# Reading a minibinder's interface with a surface antigen domain

The starting design is an 81-residue minibinder with a β-sheet and a helix, set against a surface antigen domain-containing protein from Alphaproteobacteria. All structures and binding outcomes here are computed, and none has been tested by experiment.

Target: MKPLAVTAFVFAAMVGFGTGSHAKPLSRIIAEMGLSPADFNVVNATADSMLENGAPPVGTERNWTSQDSGSKGTIRVRDVRDNCVHFQHLIQPEGTEQVREVRTRRCQDAGGAWILTP

Starting design: DEIDPEPFLFEKGGDPYLGYYMRRGNKSILFIKNMIKKTFILSLYNKKTGKEEKRFLKTKKELDRVYEEMLKELLKDDDDQ

The binder's first strand runs alongside a target strand, with Pro7 and Leu9 making backbone hydrogen bonds to target Arg103. Its sheet covers a greasy helical patch formed by target Leu26, Ile29, Ile30 and Met33, and its helix also reaches target Leu26.

Each variant is compared with the incumbent, the best design so far. Target residues are marked as such, and all others belong to the binder.

## Variant 1

Phe31 packs against target Leu26 and Ile30. Tyr67 touches target Pro25 and Leu26 and hydrogen-bonds to the backbone of target Lys24. Met35 and Leu75 only graze the target. Would F31Y/M35V/Y67L/L75V be expected to mature affinity?

Result: No, predicted affinity erodes, and no reliable pose emerges. A hydroxyl added beside greasy residues or the loss of the Tyr67 ring could be responsible.

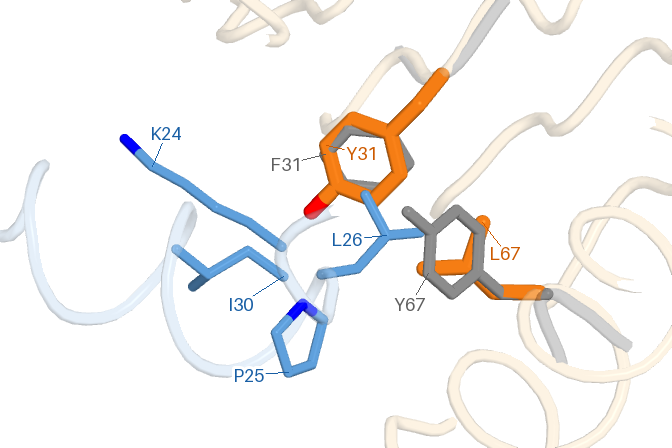
Y67L and F31Y overlaid on the earlier pose near target Lys24, Pro25, Leu26 and Ile30, with old side chains gray, new ones orange and target residues blue. Each close-up shows one of several predicted models, with close polar atoms joined by dashes; the text follows the consensus of the predictions, so the two can differ.

## Variant 2

Lys33, in the third strand, lies against target Ile30. Does K33Y favour binding or disfavour it?

Result: It strongly favours predicted binding and becomes the incumbent. Tyr33 keeps the contact, and a ring probably suits this hydrophobic surface better than a charged chain. Phe40 now also reaches target Ile30, while Tyr20 and Asp64 engage target Leu26. Tyr67 gives up its hydrogen bond.

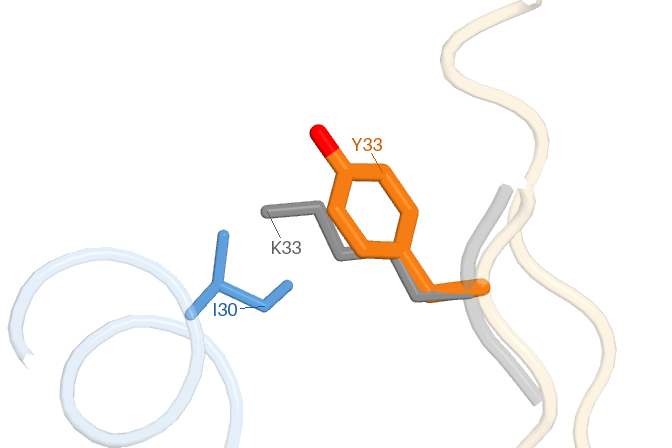
K33Y beside target Ile30, with the old binder overlaid on the new pose.

## Variant 3

In the helix, Asp64 hydrogen-bonds to the backbone of target Leu26 and Ser27 and to that serine's side chain. Glu68 has no lasting contact. What would you expect D64L/E68R to do to binding strength?

Result: Probably weaken it greatly, as the model finds no dependable pose. Leucine's side chain cannot accept hydrogen bonds, which is the likeliest cause, though Arg68 may contribute.

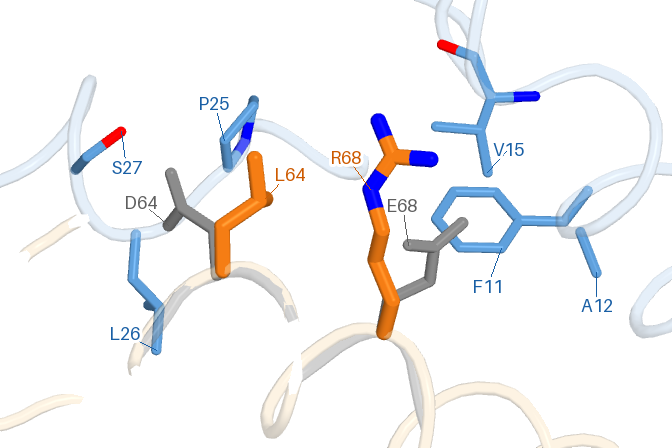
D64L and E68R overlaid on the earlier pose near target Pro25, Leu26 and Ser27.

## Variant 4

Tyr20, in the second strand, rests on target Leu26 and Ile29. How does Y20P compare with the incumbent?

Result: It is predicted to underperform badly, with no convincing placement. Proline removes both the ring and a backbone NH, so it probably disturbs the sheet as well as the packing.

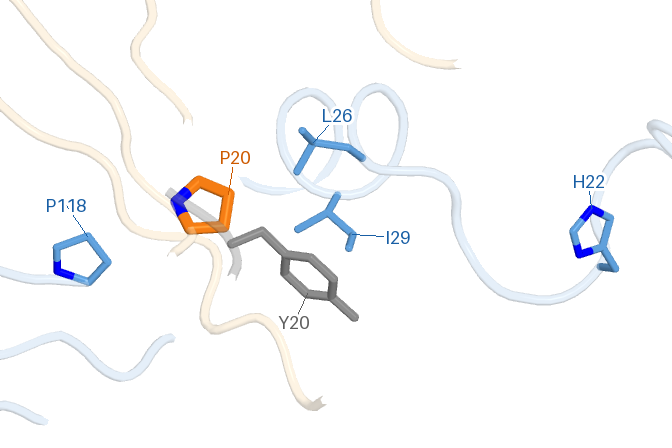
Y20P near target Leu26 and Ile29.

## Variant 5

Tyr20 covers target Leu26 and Ile29, and Phe31 covers target Leu26 and Ile30. Asp4 and Tyr17 have no steady partners. Would D4Y/Y17K/Y20L/F31N count as affinity-maturing?

Result: No, predicted affinity falls sharply and the pose is uncertain. Two rings leave the hydrophobic patch together, one for a polar amide, which plausibly explains the drop.

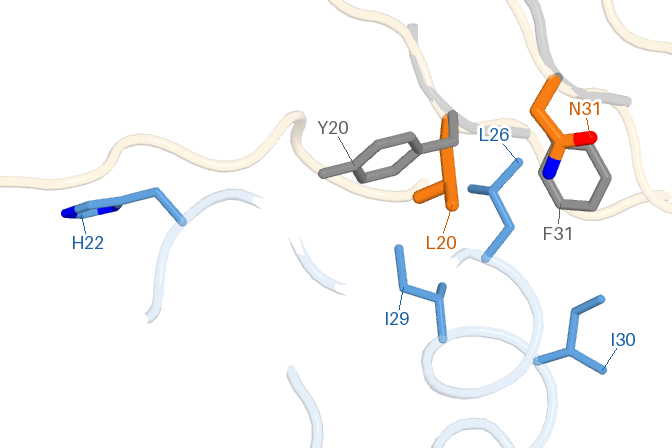
Y20L and F31N overlaid on the earlier pose near target Leu26, Ile29 and Ile30.

## Variant 6

Leu9 packs against target Phe40 and Val102, Leu18 against target Ile30, and Tyr67 against target Leu26. Leu75 makes no steady contact. Is binding favoured or disfavoured by L9F/L18I/Y67F/L75P?

Result: Heavily disfavoured in the prediction, with no trustworthy pose. Phe9 may crowd the strand pairing and Pro75 may distort the helix, but no replacement can be singled out.

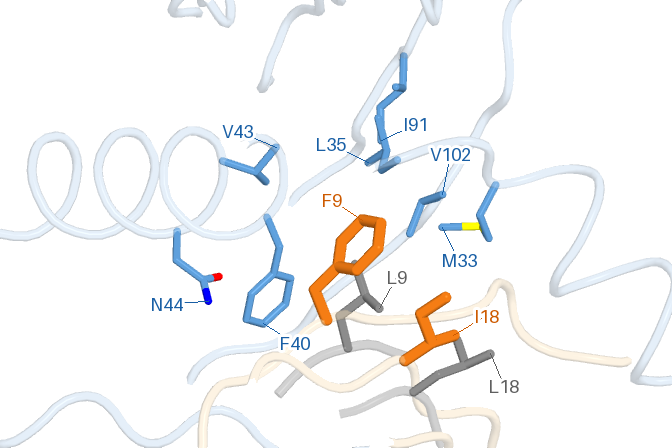
L9F and L18I near target Met33, Leu35, Phe40 and Val102.

## Variant 7

Glu11 lies against target Phe40 and Leu116, and the binder's own Phe40 touches target Ile30. Leu75 and Lys76 are not steadily engaged. What, if anything, should E11F/F40L/L75Q/K76R do to binding?

Result: Probably weaken it a great deal. The pose shifts and Phe11 adds target Asn44, but Leu40 scarcely reaches target Ile30. Thinner cover there may outweigh the new contact.

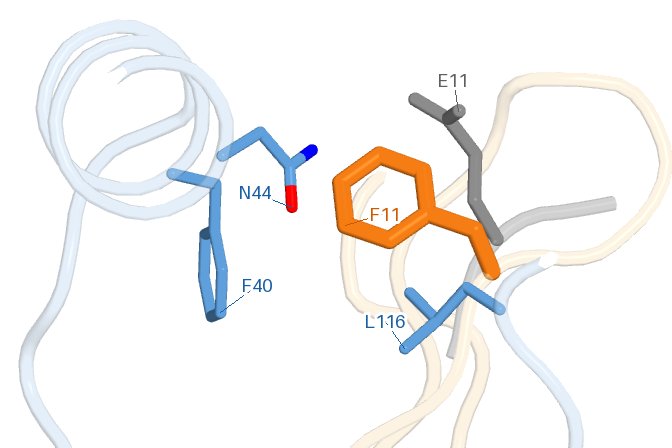
E11F beside target Phe40, Asn44 and Leu116.

## Variant 8

Glu6 touches target Arg103 and the like-charged target Glu101. Tyr20 sits on target Leu26 and Ile29, Asp64 bonds to target Leu26 and Ser27, and Leu75 is free. How does E6R/Y20M/D64E/L75H measure up to the incumbent?

Result: It probably underperforms. Arg6 forms a salt bridge with target Glu101 but now sits near the like charge of target Arg103. Glu64 keeps the hydrogen bonds. Met20 loses target Leu26, a possible source of the decline.

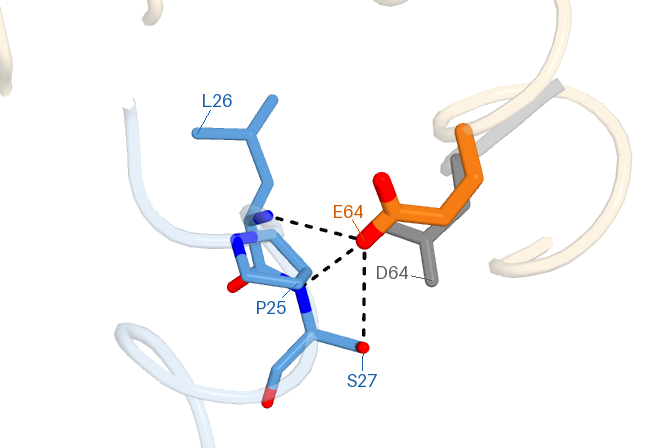
D64E beside target Pro25, Leu26 and Ser27.

## Variant 9

Glu6 lies by target Glu101 and Arg103, and Leu9 packs against target Phe40 and Val102. Arg24 and Asp77 lack steady contacts. Would E6N/L9I/R24H/D77T mature affinity?

Result: No, predicted affinity stays about flat and the incumbent remains. Although the pose moves, Ile9 preserves leucine's packing and backbone bond, so a similar aliphatic residue seems acceptable. Asn6 removes the charge clash but loses target Arg103.

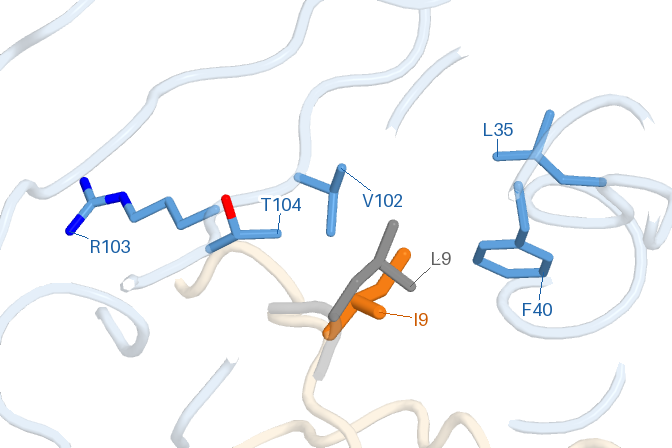
L9I among target Leu35, Phe40, Val102, Arg103 and Thr104.

## Variant 10

Pro7 touches target Ile29 and bonds to the backbone of target Arg103. Glu11 meets target Phe40 and Leu116, Leu18 meets target Ile30, and Tyr67 meets target Leu26. Does P7A/E11R/L18F/Y67K work for binding or against it?

Result: Strongly against, in the model, which settles on no pose. Extra bulk at 18 or a charge beside target Leu26 might be to blame, but the effects cannot be separated.

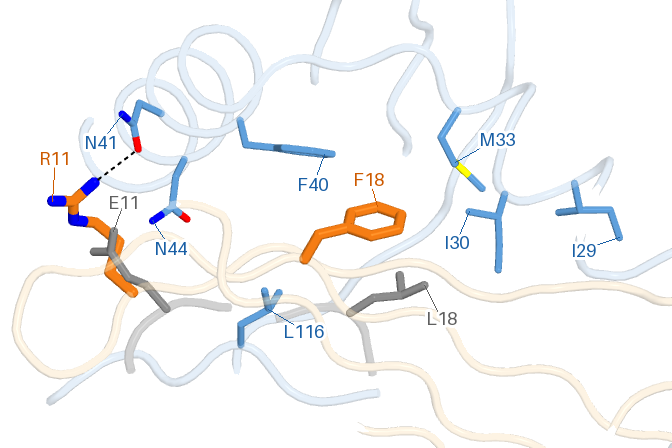
E11R and L18F near target Ile30, Met33, Phe40 and Leu116.

## Variant 11

Tyr20 packs against target Leu26 and Ile29. What would you expect from Y20F, which removes only its hydroxyl?

Result: Probably weaker binding. Phe20 keeps both partners, but the pose shifts. Leu9 gains target Leu35 and Thr104, while Leu18 loses target Ile30 and Leu42 loses target Leu26. The hydroxyl may help seat the sheet, though no hydrogen bond to the target accounts for this.

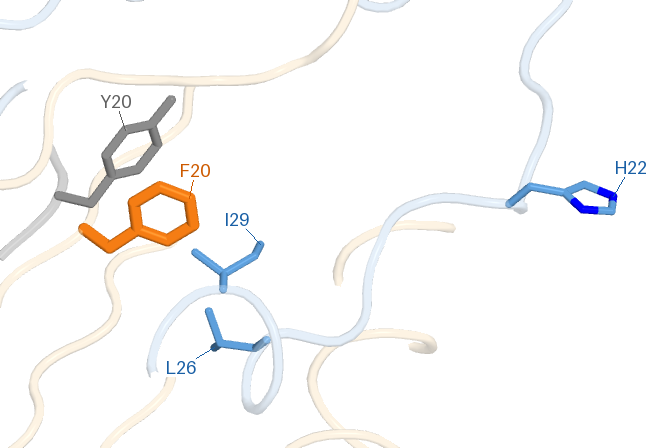
Y20F near target His22, Leu26 and Ile29.

## Variant 12

Pro7 touches target Ile29 and pairs with the backbone of target Arg103, while Glu68 has no steady partner. How does P7A/E68A fare against the incumbent?

Result: It probably outperforms it, and becomes the new incumbent. Ala7 keeps the backbone bond and packs against target Val102. In the shifted pose, Glu6 escapes target Glu101 and forms a salt bridge with target Arg103. Removing proline may let the strand pair more comfortably, although E68A could share the credit.

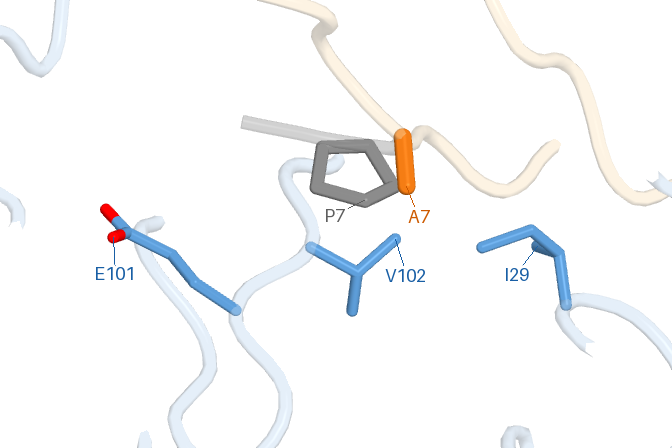
P7A near target Ile29, Glu101 and Val102.

## Variant 13

Glu11 now touches only target Leu116, and Tyr17 has no steady contact. Is E11K/Y17M an affinity-maturing change?

Result: No, computed affinity is about level, so the incumbent stays. The pose shifts, and Lys11 lies against target Phe40 and Leu116. Tolerance of the reversed charge suggests that the long, flexible chain matters more than its sign.

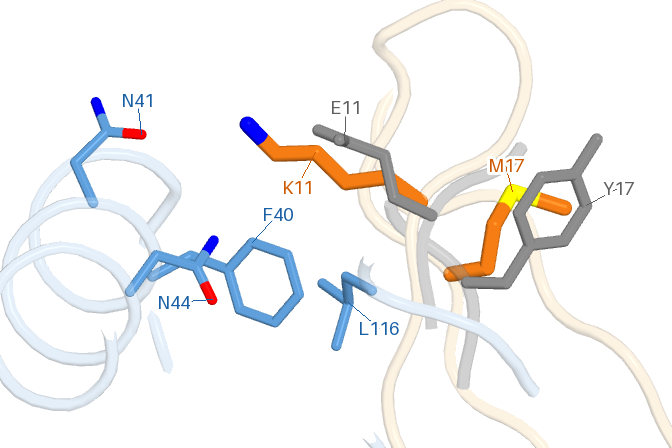
E11K and Y17M with target Phe40, Asn41, Asn44 and Leu116.

## Variant 14

Pro16 rests against target Phe40, and Asp4 makes no lasting contact. Does D4T/P16S favour or disfavour binding?

Result: It greatly disfavours predicted binding. Ser16 still touches target Phe40 and Thr4 stays free, so the contacts do not explain the loss. Proline's rigidity and nonpolar ring may matter here.

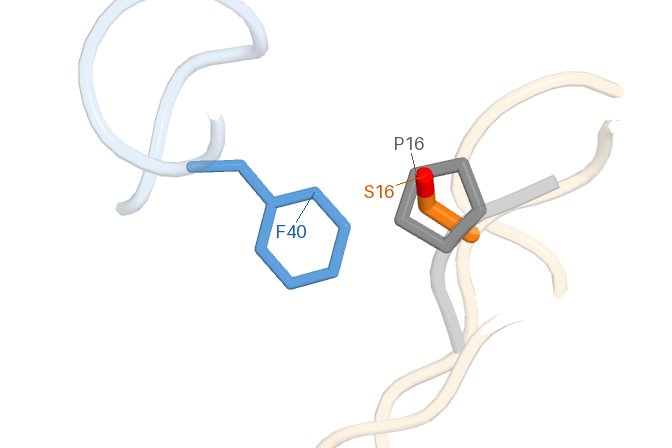
P16S beside target Phe40.

## Variant 15

Glu11 contacts target Leu116, and Leu18 now packs against target Met33. What is E11R/L18P likely to do to binding strength?

Result: Probably weaken it severely, with no credible pose remaining. Proline within the second strand is the main suspect, though Arg11 is never tested alone.

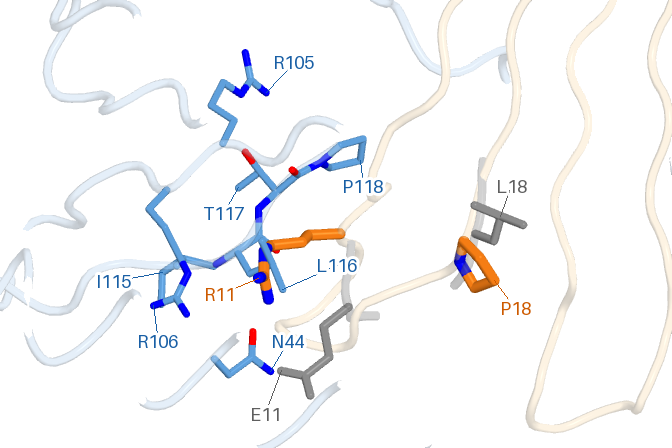
L18P and E11R overlaid on the earlier pose near target Asn44, Leu116 and Thr117.

## Variant 16

Glu11 lies on target Leu116, and Leu30 has no steady target contact. How does E11I/L30K stand relative to the incumbent?

Result: It is predicted to fall far short. Ile11 trades target Leu116 for target Phe40, and Glu6 and Phe8 stop packing against target Arg103 as the pose moves. A branched residue may fit poorly at 11, or Lys30 may unsettle the binder's fold.

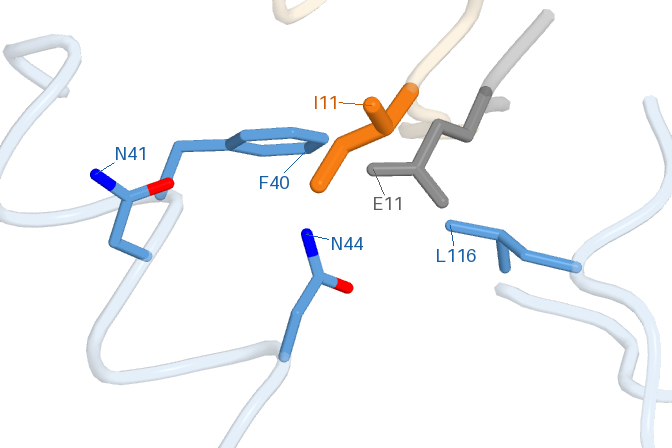
E11I near target Phe40, Asn44 and Leu116.

## Variant 17

Phe10 covers target Thr117 and Pro118, and Glu11 touches target Leu116. Leu18 meets target Met33, and Phe31 meets target Leu26 and Ile30. Would F10M/E11Y/L18V/F31I be expected to mature affinity?

Result: No, predicted affinity erodes steeply, without a reliable pose. Reshaping so many packing residues at once probably spoils the fit, but the individual costs are unknown.

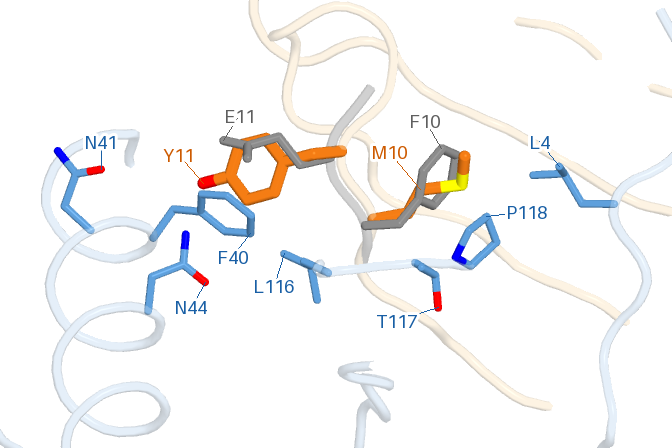
E11Y and F10M overlaid on the earlier pose near target Phe40, Leu116, Thr117 and Pro118.

## Variant 18

Phe31 packs against target Leu26 and Ile30, whereas Pro5, Tyr17 and Glu69 have no steady contacts. Is P5A/Y17M/F31V/E69K favourable or unfavourable for binding?

Result: Favourable in the prediction, and it becomes the incumbent. Val31 keeps both partners. The pose shifts so that Leu18 reaches target Ile30, Tyr20 reaches target Met33 and Leu63 reaches target Ser27, though Leu42 leaves target Leu26. A smaller side chain may let the sheet settle closer, but this replacement is not isolated.

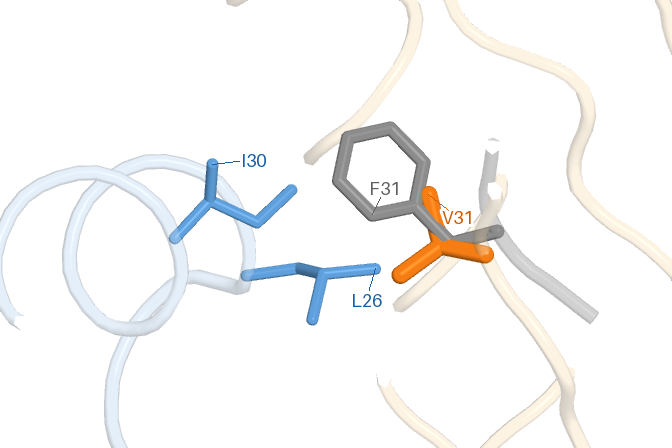
F31V beside target Leu26 and Ile30.

## What the target asks of a binder

The best design is variant 18, which carries K33Y, P7A/E68A and P5A/Y17M/F31V/E69K. Its modelled interface is confident, and it is predicted to bind far better than the starting design.

Final design: DEIDAEAFLFEKGGDPMLGYYMRRGNKSILVIYNMIKKTFILSLYNKKTGKEEKRFLKTKKELDRVYAKMLKELLKDDDDQ

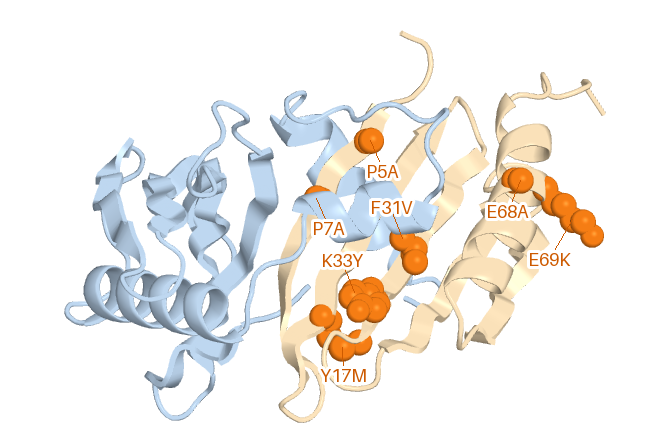
The final complex, with the target pale blue, the binder pale orange and side chains that differ from the start as orange spheres.

The predictions favour hydrophobic cover over target Leu26, Ile29, Ile30 and Met33, supplied by Leu18, Tyr20, Val31, Tyr33 and Phe40. Single replacements give the firmest lessons: tyrosine beats lysine at 33, and beats phenylalanine or proline at 20.

They also favour a first strand paired with target Arg103, with alanine at 7, leucine or isoleucine at 9, and Glu6 placed for a salt bridge. Phe8 and Phe10 cover the target's C-terminal end, and Pro16 meets target Phe40. Position 11 accepts glutamate or lysine beside target Leu116. In the helix, Asp64 supplies hydrogen bonds at target Leu26 and Ser27, with Tyr67 packing alongside.

The predictions argue against proline at 18 or 20, polar residues at 31, hydrophobic residues at 11 or 64, and giving up Pro16 or Tyr67. Most of these warnings come from combined replacements and remain tentative.